Fitting a nanobody to a loop and its neighboring helices

This site on an Hpt domain-containing protein from Desulfobacterales poses a mixed chemical problem. A loop offers backbone hydrogen-bonding groups, while the helices beside it mingle oily, polar and charged side chains. One nanobody must suit both. All structures and binding effects here come from computation, not from measurement.

Target sequence: MTDTKNKKEMGQPVFDYEDFLDRIDGDVVLLKEVIEIFLKDTPVLMADLYSAIKSGDTEAVERAAHTLKGATANISAKRMQSLSQHIQLALKEDDVTGLESFIGHFKENFKKLDQVLRDYLV

Starting nanobody: EVQLVESGGGLVQPGGSLRLSCAASDYTSSINAMGWYRQAPGKGREFVAAIARDGFTEYADSVKGRFTISRDNSKNTVYLQMNSLRAEDTAVYYCAAAKDIGGEVDYWGQGTQVTVSS

Folding the sequences together gives this model.
């Protein structure tokens, strides 16, 4: 029987707090600092990705997705990491026809991630 | 009510492959995400992979690059192609369904055993 706080949700968590905290040896001060940097920097990275997708510049899409994948992996933001990985795989398969629909996915999931991360800053 | 029926489990050597299937027998339009969880002896049930109707997929870190989830919309069936299998992949694999990725799992299958042993 699973803990009710950890009911099974389909997919990766938006933010894997325990994974991130464990990787930084429980340093809550560092955790908050990294979250603040992430929240400051990520809107620009997302704007770069959206602009690249809309312009059809596949090289720019790859670079932006790769950067987002790294940034989200660094804080264990597993769902946005997965979204970024999905973009890279779609480009590798030369399957670019659905990329614009994923802009909505990024916007919705960043909104959720932002809300969750800010709870750790208070 | 959605019923999920898994198949394709079995015994395989390390490095081998298996393909799991999950058919939804009473599909409804409110189910947009299907996926796989697994449970090894003495451990909790852990996420493996998920796919949404729009093609978005997610994978657990431990299976990325080795497992591929896919769906056949004409049969309401989801597949998990498992390659490069390792002993630590040994578990009962459960099909799961939810309204969306990120939503609570509403339906579980009965499970199918996968055993990776030399």

Numbering runs sequentially along each chain rather than by an antibody scheme. At the outset, the binder's CDR3 runs along the target loop at K8 to M10, and its CDR2 reaches the target helix bearing S82 and H86. Every change is in the binder, and each variant is compared with the parent, the best design so far.

Q: What is the predicted consequence of F56M for target engagement?

A: Probably weaker engagement. In CDR2, F56 lies against target S82, L83, H86 and F102. Methionine lets go of S82, and binder D54 loses its hydrogen bond to target H105. A flat ring seems to cover this surface better than a flexible chain.

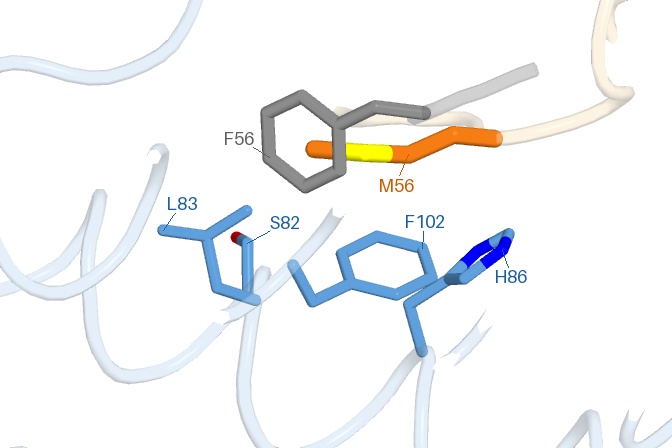
F56M beside target S82, L83, H86 and F102, with the old side chain gray, the new one orange and target residues blue. Dashes in these pictures mark polar contacts in a single prediction; the description keeps to bonds found in a majority of the models.

Q: Hypothetically, would E104Q make binding worse or better?

A: Neither, by prediction. Glutamate and glutamine at this CDR3 position both merely graze target K7, K8 and E9, so the charge appears to matter little despite the nearby lysines.

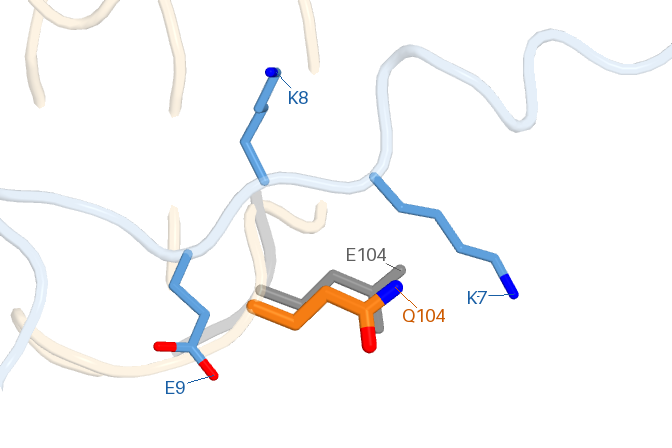
E104Q beside target K7, K8 and E9.

Q: Is A33I+G35I+G102N worth synthesizing for tighter predicted binding?

A: No, it probably binds far worse, and no reliable complex emerges. In the parent, A33 and G35 of CDR1 skim target M10, while G102 of CDR3 hydrogen-bonds to it, backbone to backbone. Crowding is plausible, but no single change can be blamed.

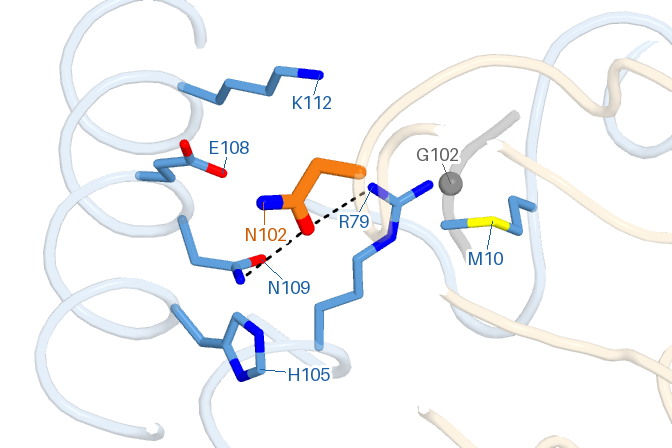
G102N near target M10, R79, N109 and K112.

Q: Claim: E58W is predicted to bind better than the parent. Agree or disagree?

A: Disagree; it is expected to bind far worse. E58, in CDR2, hydrogen-bonds to target S82 and the backbone of target Q12. Tryptophan leaves the binder without a dependable placement, perhaps because a bulky ring cannot replace a carboxylate between these polar partners.

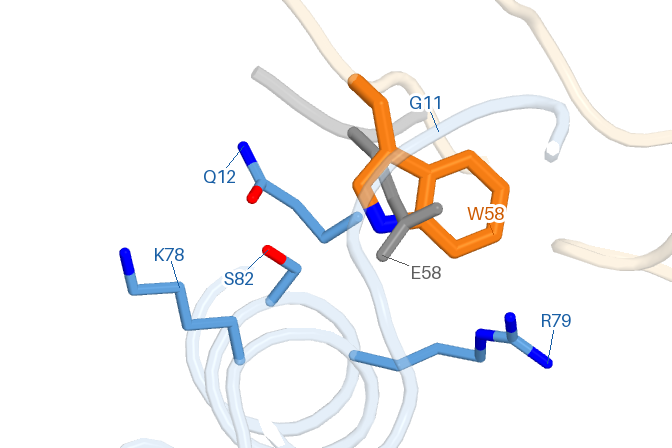
E58W near target G11, Q12 and S82.

Q: How should G35F+Y59F+A96Y affect target engagement?

A: Probably far weaker engagement, with no trustworthy binding geometry. Binder G35 and A96 sit at the fringe of target M10, where rings may not fit. Binder Y59 bonds to target Q12 through its backbone, which phenylalanine also has, but the changes are not tested separately.

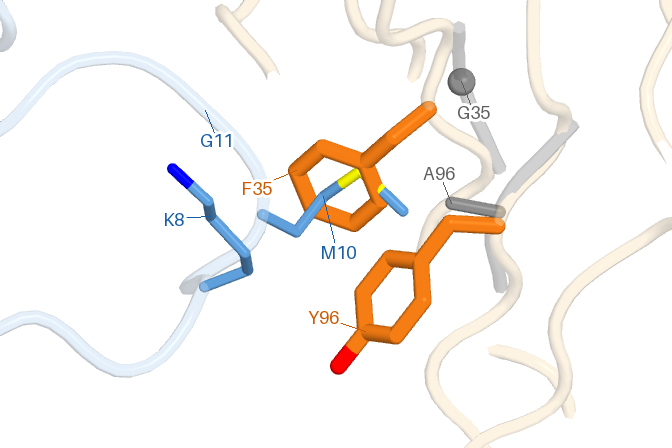
G35F and A96Y near target K8, M10 and G11, with the variant laid onto the parent's pose.

Q: Would E58Y be expected to make binding worse or better?

A: Far worse, in the model, which again cannot settle on a complex. Tyrosine's hydroxyl can hydrogen-bond, but at the tip of a rigid ring it may be unable to reproduce glutamate's bonds to target Q12 and S82.

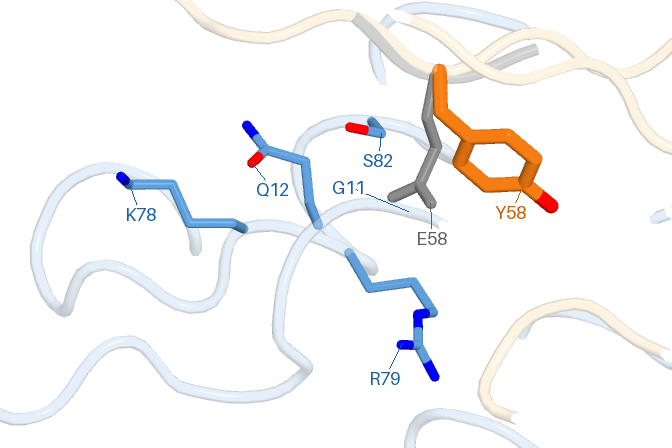
E58Y near target Q12 and S82, with the variant laid onto the parent's pose.

Q: If tighter predicted binding is the goal, is D100W worth making?

A: Yes, likely worth it, and it becomes the parent. D100 in CDR3 only brushes target M10, whereas tryptophan rests against target S101, F102 and H105. The binder also shifts, and its D54 trades target H105 for H86 as a hydrogen-bond partner. The gain could reflect the ring, the lost charge or the shift.

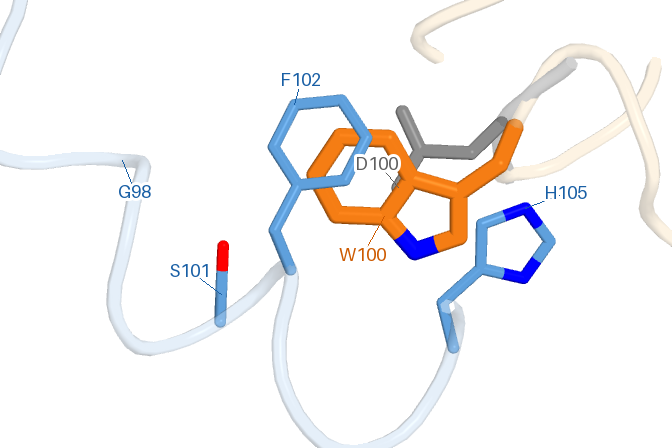
D100W beside target S101, F102 and H105, with the old binder laid onto the new pose.

Q: Claim: A52L+E58D+G103D outdoes the parent in predicted binding. Agree or disagree?

A: Agree, it is modelled to bind better, and all three changes carry forward. In CDR2, L52 stays at the edge of target H86, and the shorter D58 keeps the bond to target S82 but loses that to the Q12 backbone. In CDR3, D103 preserves the backbone bond to target M10, though its charge lies near the like charge of target E108. Binder Y37 gains a bond to the target G11 backbone, and binder W100 reaches target L83. Credit belongs to the combination.

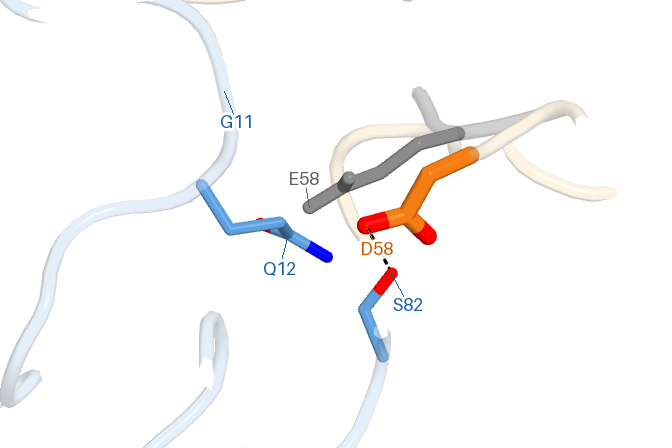
E58D beside target G11, Q12 and S82.

Q: What does W100S predict for target engagement?

A: Probably no change, so the parent stays. Serine gives up the ring's contacts with target L83, F102 and H105. Binder I101 rearranges, leaving target R79 and N109 for M10 and H105, which may compensate. The earlier gain may therefore owe more to removing aspartate than to adding tryptophan.

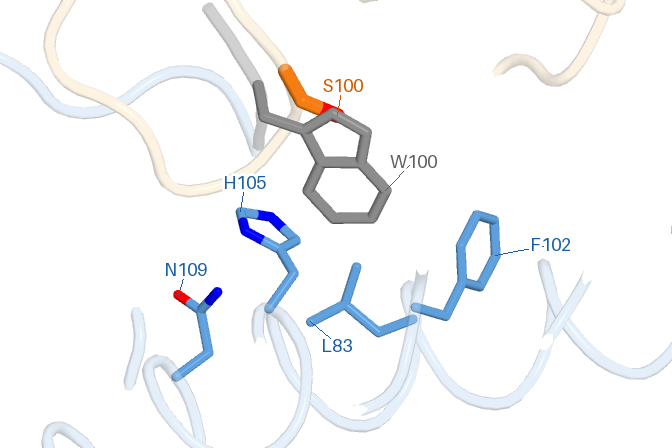
W100S near target L83, F102 and H105.

Q: Hypothetically, does G102L weaken binding or strengthen it?

A: It is predicted to weaken it greatly, and no credible complex forms. The backbone of binder G102 hydrogen-bonds to target M10 and K112. Such a close approach may leave little room for a side chain.

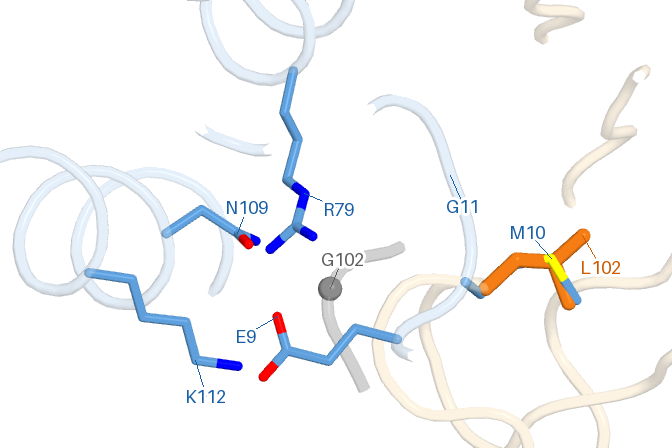
G102L near target M10, R79 and K112, with the variant laid onto the parent's pose.

Q: Does A33D+F56Y+D103G merit synthesis on predicted affinity?

A: No, it probably binds far worse. Binder residue 33 swaps a nonpolar contact with target M10 for a hydrogen bond to target H86. Y56 bonds to target Q81 but leaves H86 and L89, while G103 keeps the backbone bond to target M10. Binder D58 also loses target S82. The new bonds apparently fail to repay these losses, though the culprit is not isolated.

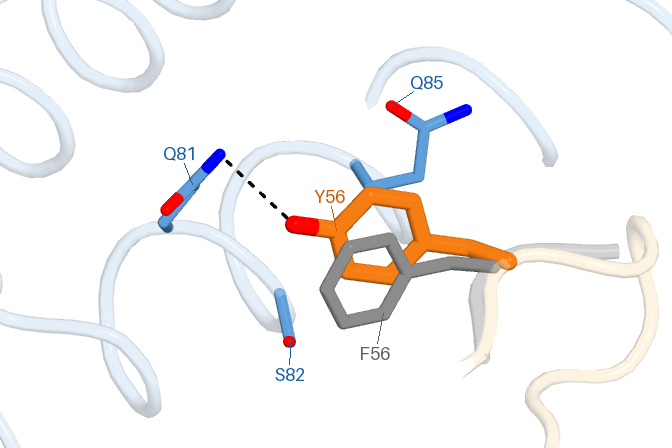
F56Y beside target Q81, S82 and Q85, with the old binder laid onto the new pose.

Q: Claim: G102Y is a better predicted binder than the parent. Agree or disagree?

A: Disagree; it is computed to bind worse. Tyrosine settles against target G11, R79 and L83, but glycine's backbone bonds to target M10 and K112 vanish, and binder I101 loses R79 and L83. The ring seems to take its neighbor's place rather than add useful surface.

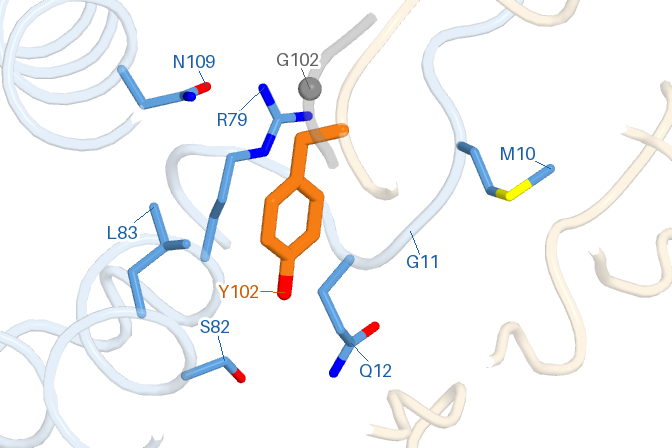
G102Y among target M10, G11, R79 and L83.

Q: What is the expected effect of F56L on target engagement?

A: Probably weaker engagement. The parent's F56 spans target S82, H86 and L89, whereas leucine reaches only H86, and binder D54 loses its bond to that histidine. As with methionine, being hydrophobic seems insufficient without the ring's breadth.

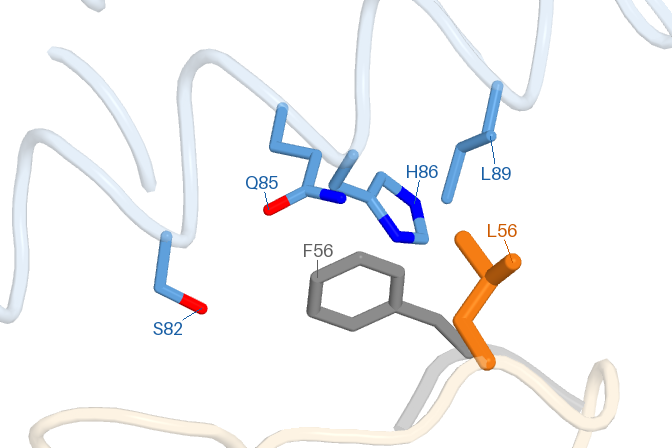
F56L near target S82, H86 and L89.

Q: In the model, is binding worse or better with D58N?

A: Neither; predicted binding is about the same. Asparagine keeps the bond to target S82 and adds bonds to target Q12, while binder Y37 loses target G11 and binder I101 loses target L83. Compact hydrogen bonding appears to matter more here than negative charge.

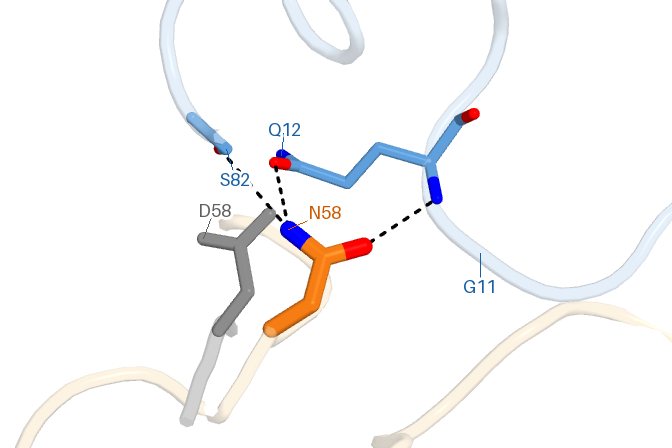
D58N beside target G11, Q12 and S82.

Q: Is A50F+D58H+I101L worth making for tighter predicted binding?

A: No, it probably binds far worse. In CDR2, F50 contacts target G11 instead of M10, and H58 bonds to target Q12 but not S82. In CDR3, L101 retains target L83 but drops R79 and N109. With losses at every changed position, blame cannot be apportioned.

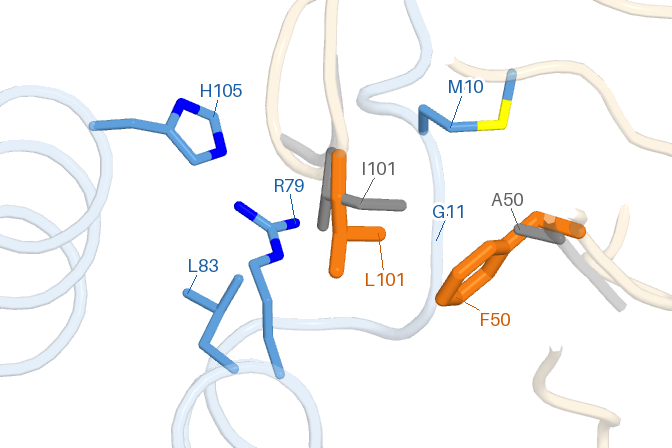
I101L and A50F near target M10, G11, R79 and L83.

Q: Claim: L52E should bind better than the parent. Agree or disagree?

A: Disagree; it is predicted to bind far worse. Leucine hardly meets target H86, and glutamate forms a hydrogen bond to it. However, binder Y37, W100 and I101 lose their holds on target G11, L83 and R79, respectively. Another acid near binder D54 may unsettle the interface, but the contacts do not fully explain so large a drop.

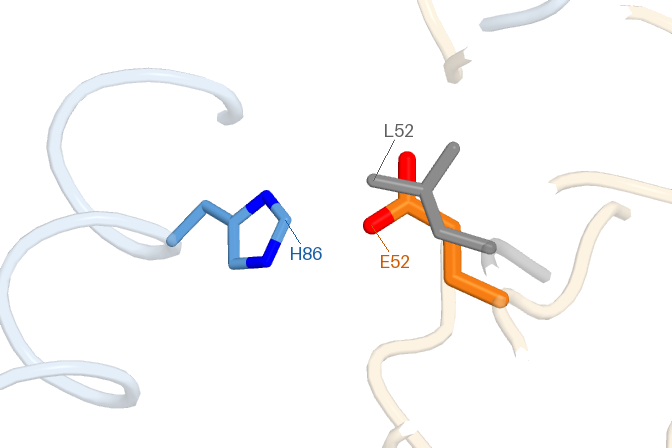
L52E beside target H86.

Q: What is the predicted consequence of G102D?

A: Probably far weaker engagement, with no convincing placement. Aspartate might pair with target R79 or K112, yet it fares like leucine. Glycine's backbone bonds to target M10 and K112 seem to depend on its small size or flexibility.

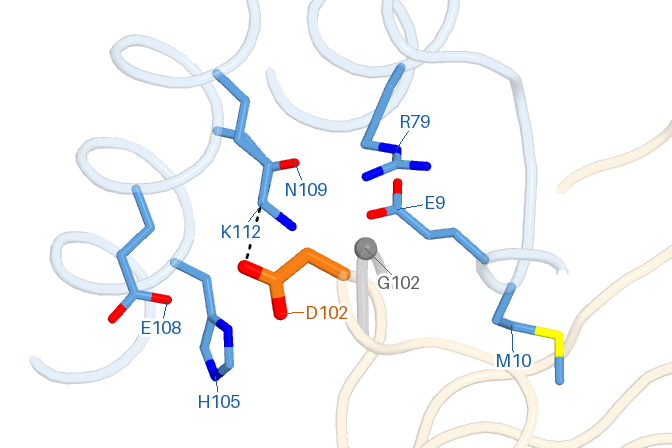
G102D near target M10, R79, E108 and K112.

Q: Hypothetically, would F56L+D58Y+E104Q make binding worse or better?

A: Worse, by prediction. L56 again keeps only target H86, Y58 touches target S82 without hydrogen-bonding to it, and Q104 loosens a contact with target K7. F56L alone is already unfavorable, so the cost of the others is unclear. Tyrosine at 58 does permit a modelled complex in this background.

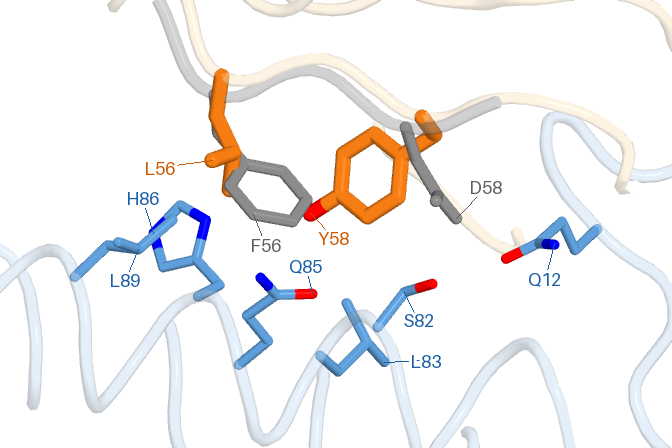
D58Y and F56L near target Q12, S82, H86 and L89.

Q: Is A50V worth synthesizing if the goal is tighter predicted binding?

A: Yes, likely worth it, and it becomes the parent. Alanine and valine at this CDR2 position both touch target M10, and the modestly larger valine may fit more snugly. Binder F56 gains target Q85 and binder W100 gains target H86, although binder I101 loses its backbone bond to target N109.

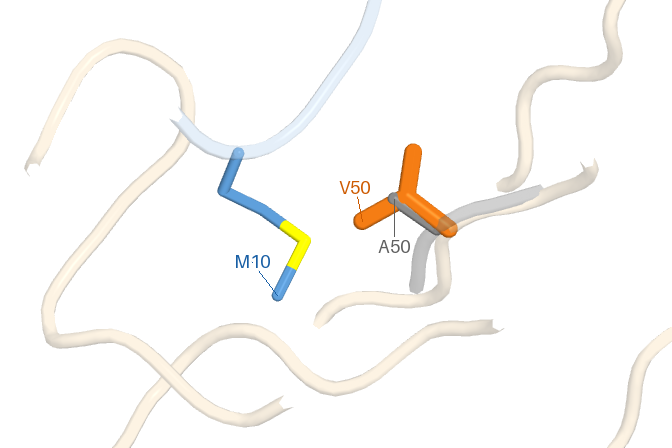
A50V beside target M10.

The best design overall is A50V+A52L+E58D+D100W+G103D. It is predicted to bind far better than the start, with a confidently modelled interface.

Final nanobody: EVQLVESGGGLVQPGGSLRLSCAASDYTSSINAMGWYRQAPGKGREFVAVILRDGFTDYADSVKGRFTISRDNSKNTVYLQMNSLRAEDTAVYYCAAAKWIGDEVDYWGQGTQVTVSS

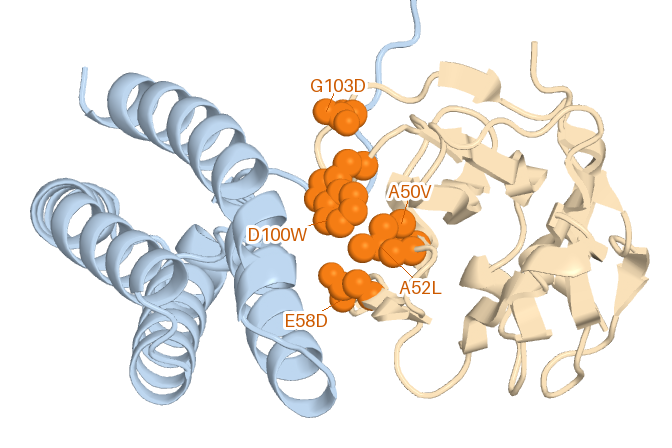
The final complex, with the target pale blue, the binder pale orange and side chains that differ from the start as orange spheres.

Along the target loop from K8 to Q12, the predictions favor backbone pairing with binder residues 102, 103 and 105, supported by binder Y37, R45 and Y59. Binder 102 is best left as glycine. Target M10 is cradled by small nonpolar binder side chains, A33, V50, A98 and V105. Valine improves on alanine at 50, whereas every combination that adds bulky residues around this methionine fares badly.

On the helices, the predictions favor phenylalanine at binder 56, against target Q85, H86 and L89, and a compact hydrogen-bonding residue, aspartate or asparagine, at binder 58, between target Q12 and S82. Binder I101 covers target R79 and L83. Binder 100 accepts tryptophan or serine, and binder 104 tolerates losing its charge. The changes to avoid are rings at 58, aliphatic replacements at 56, glutamate at 52 and side chains at 102, even when they offer a new contact.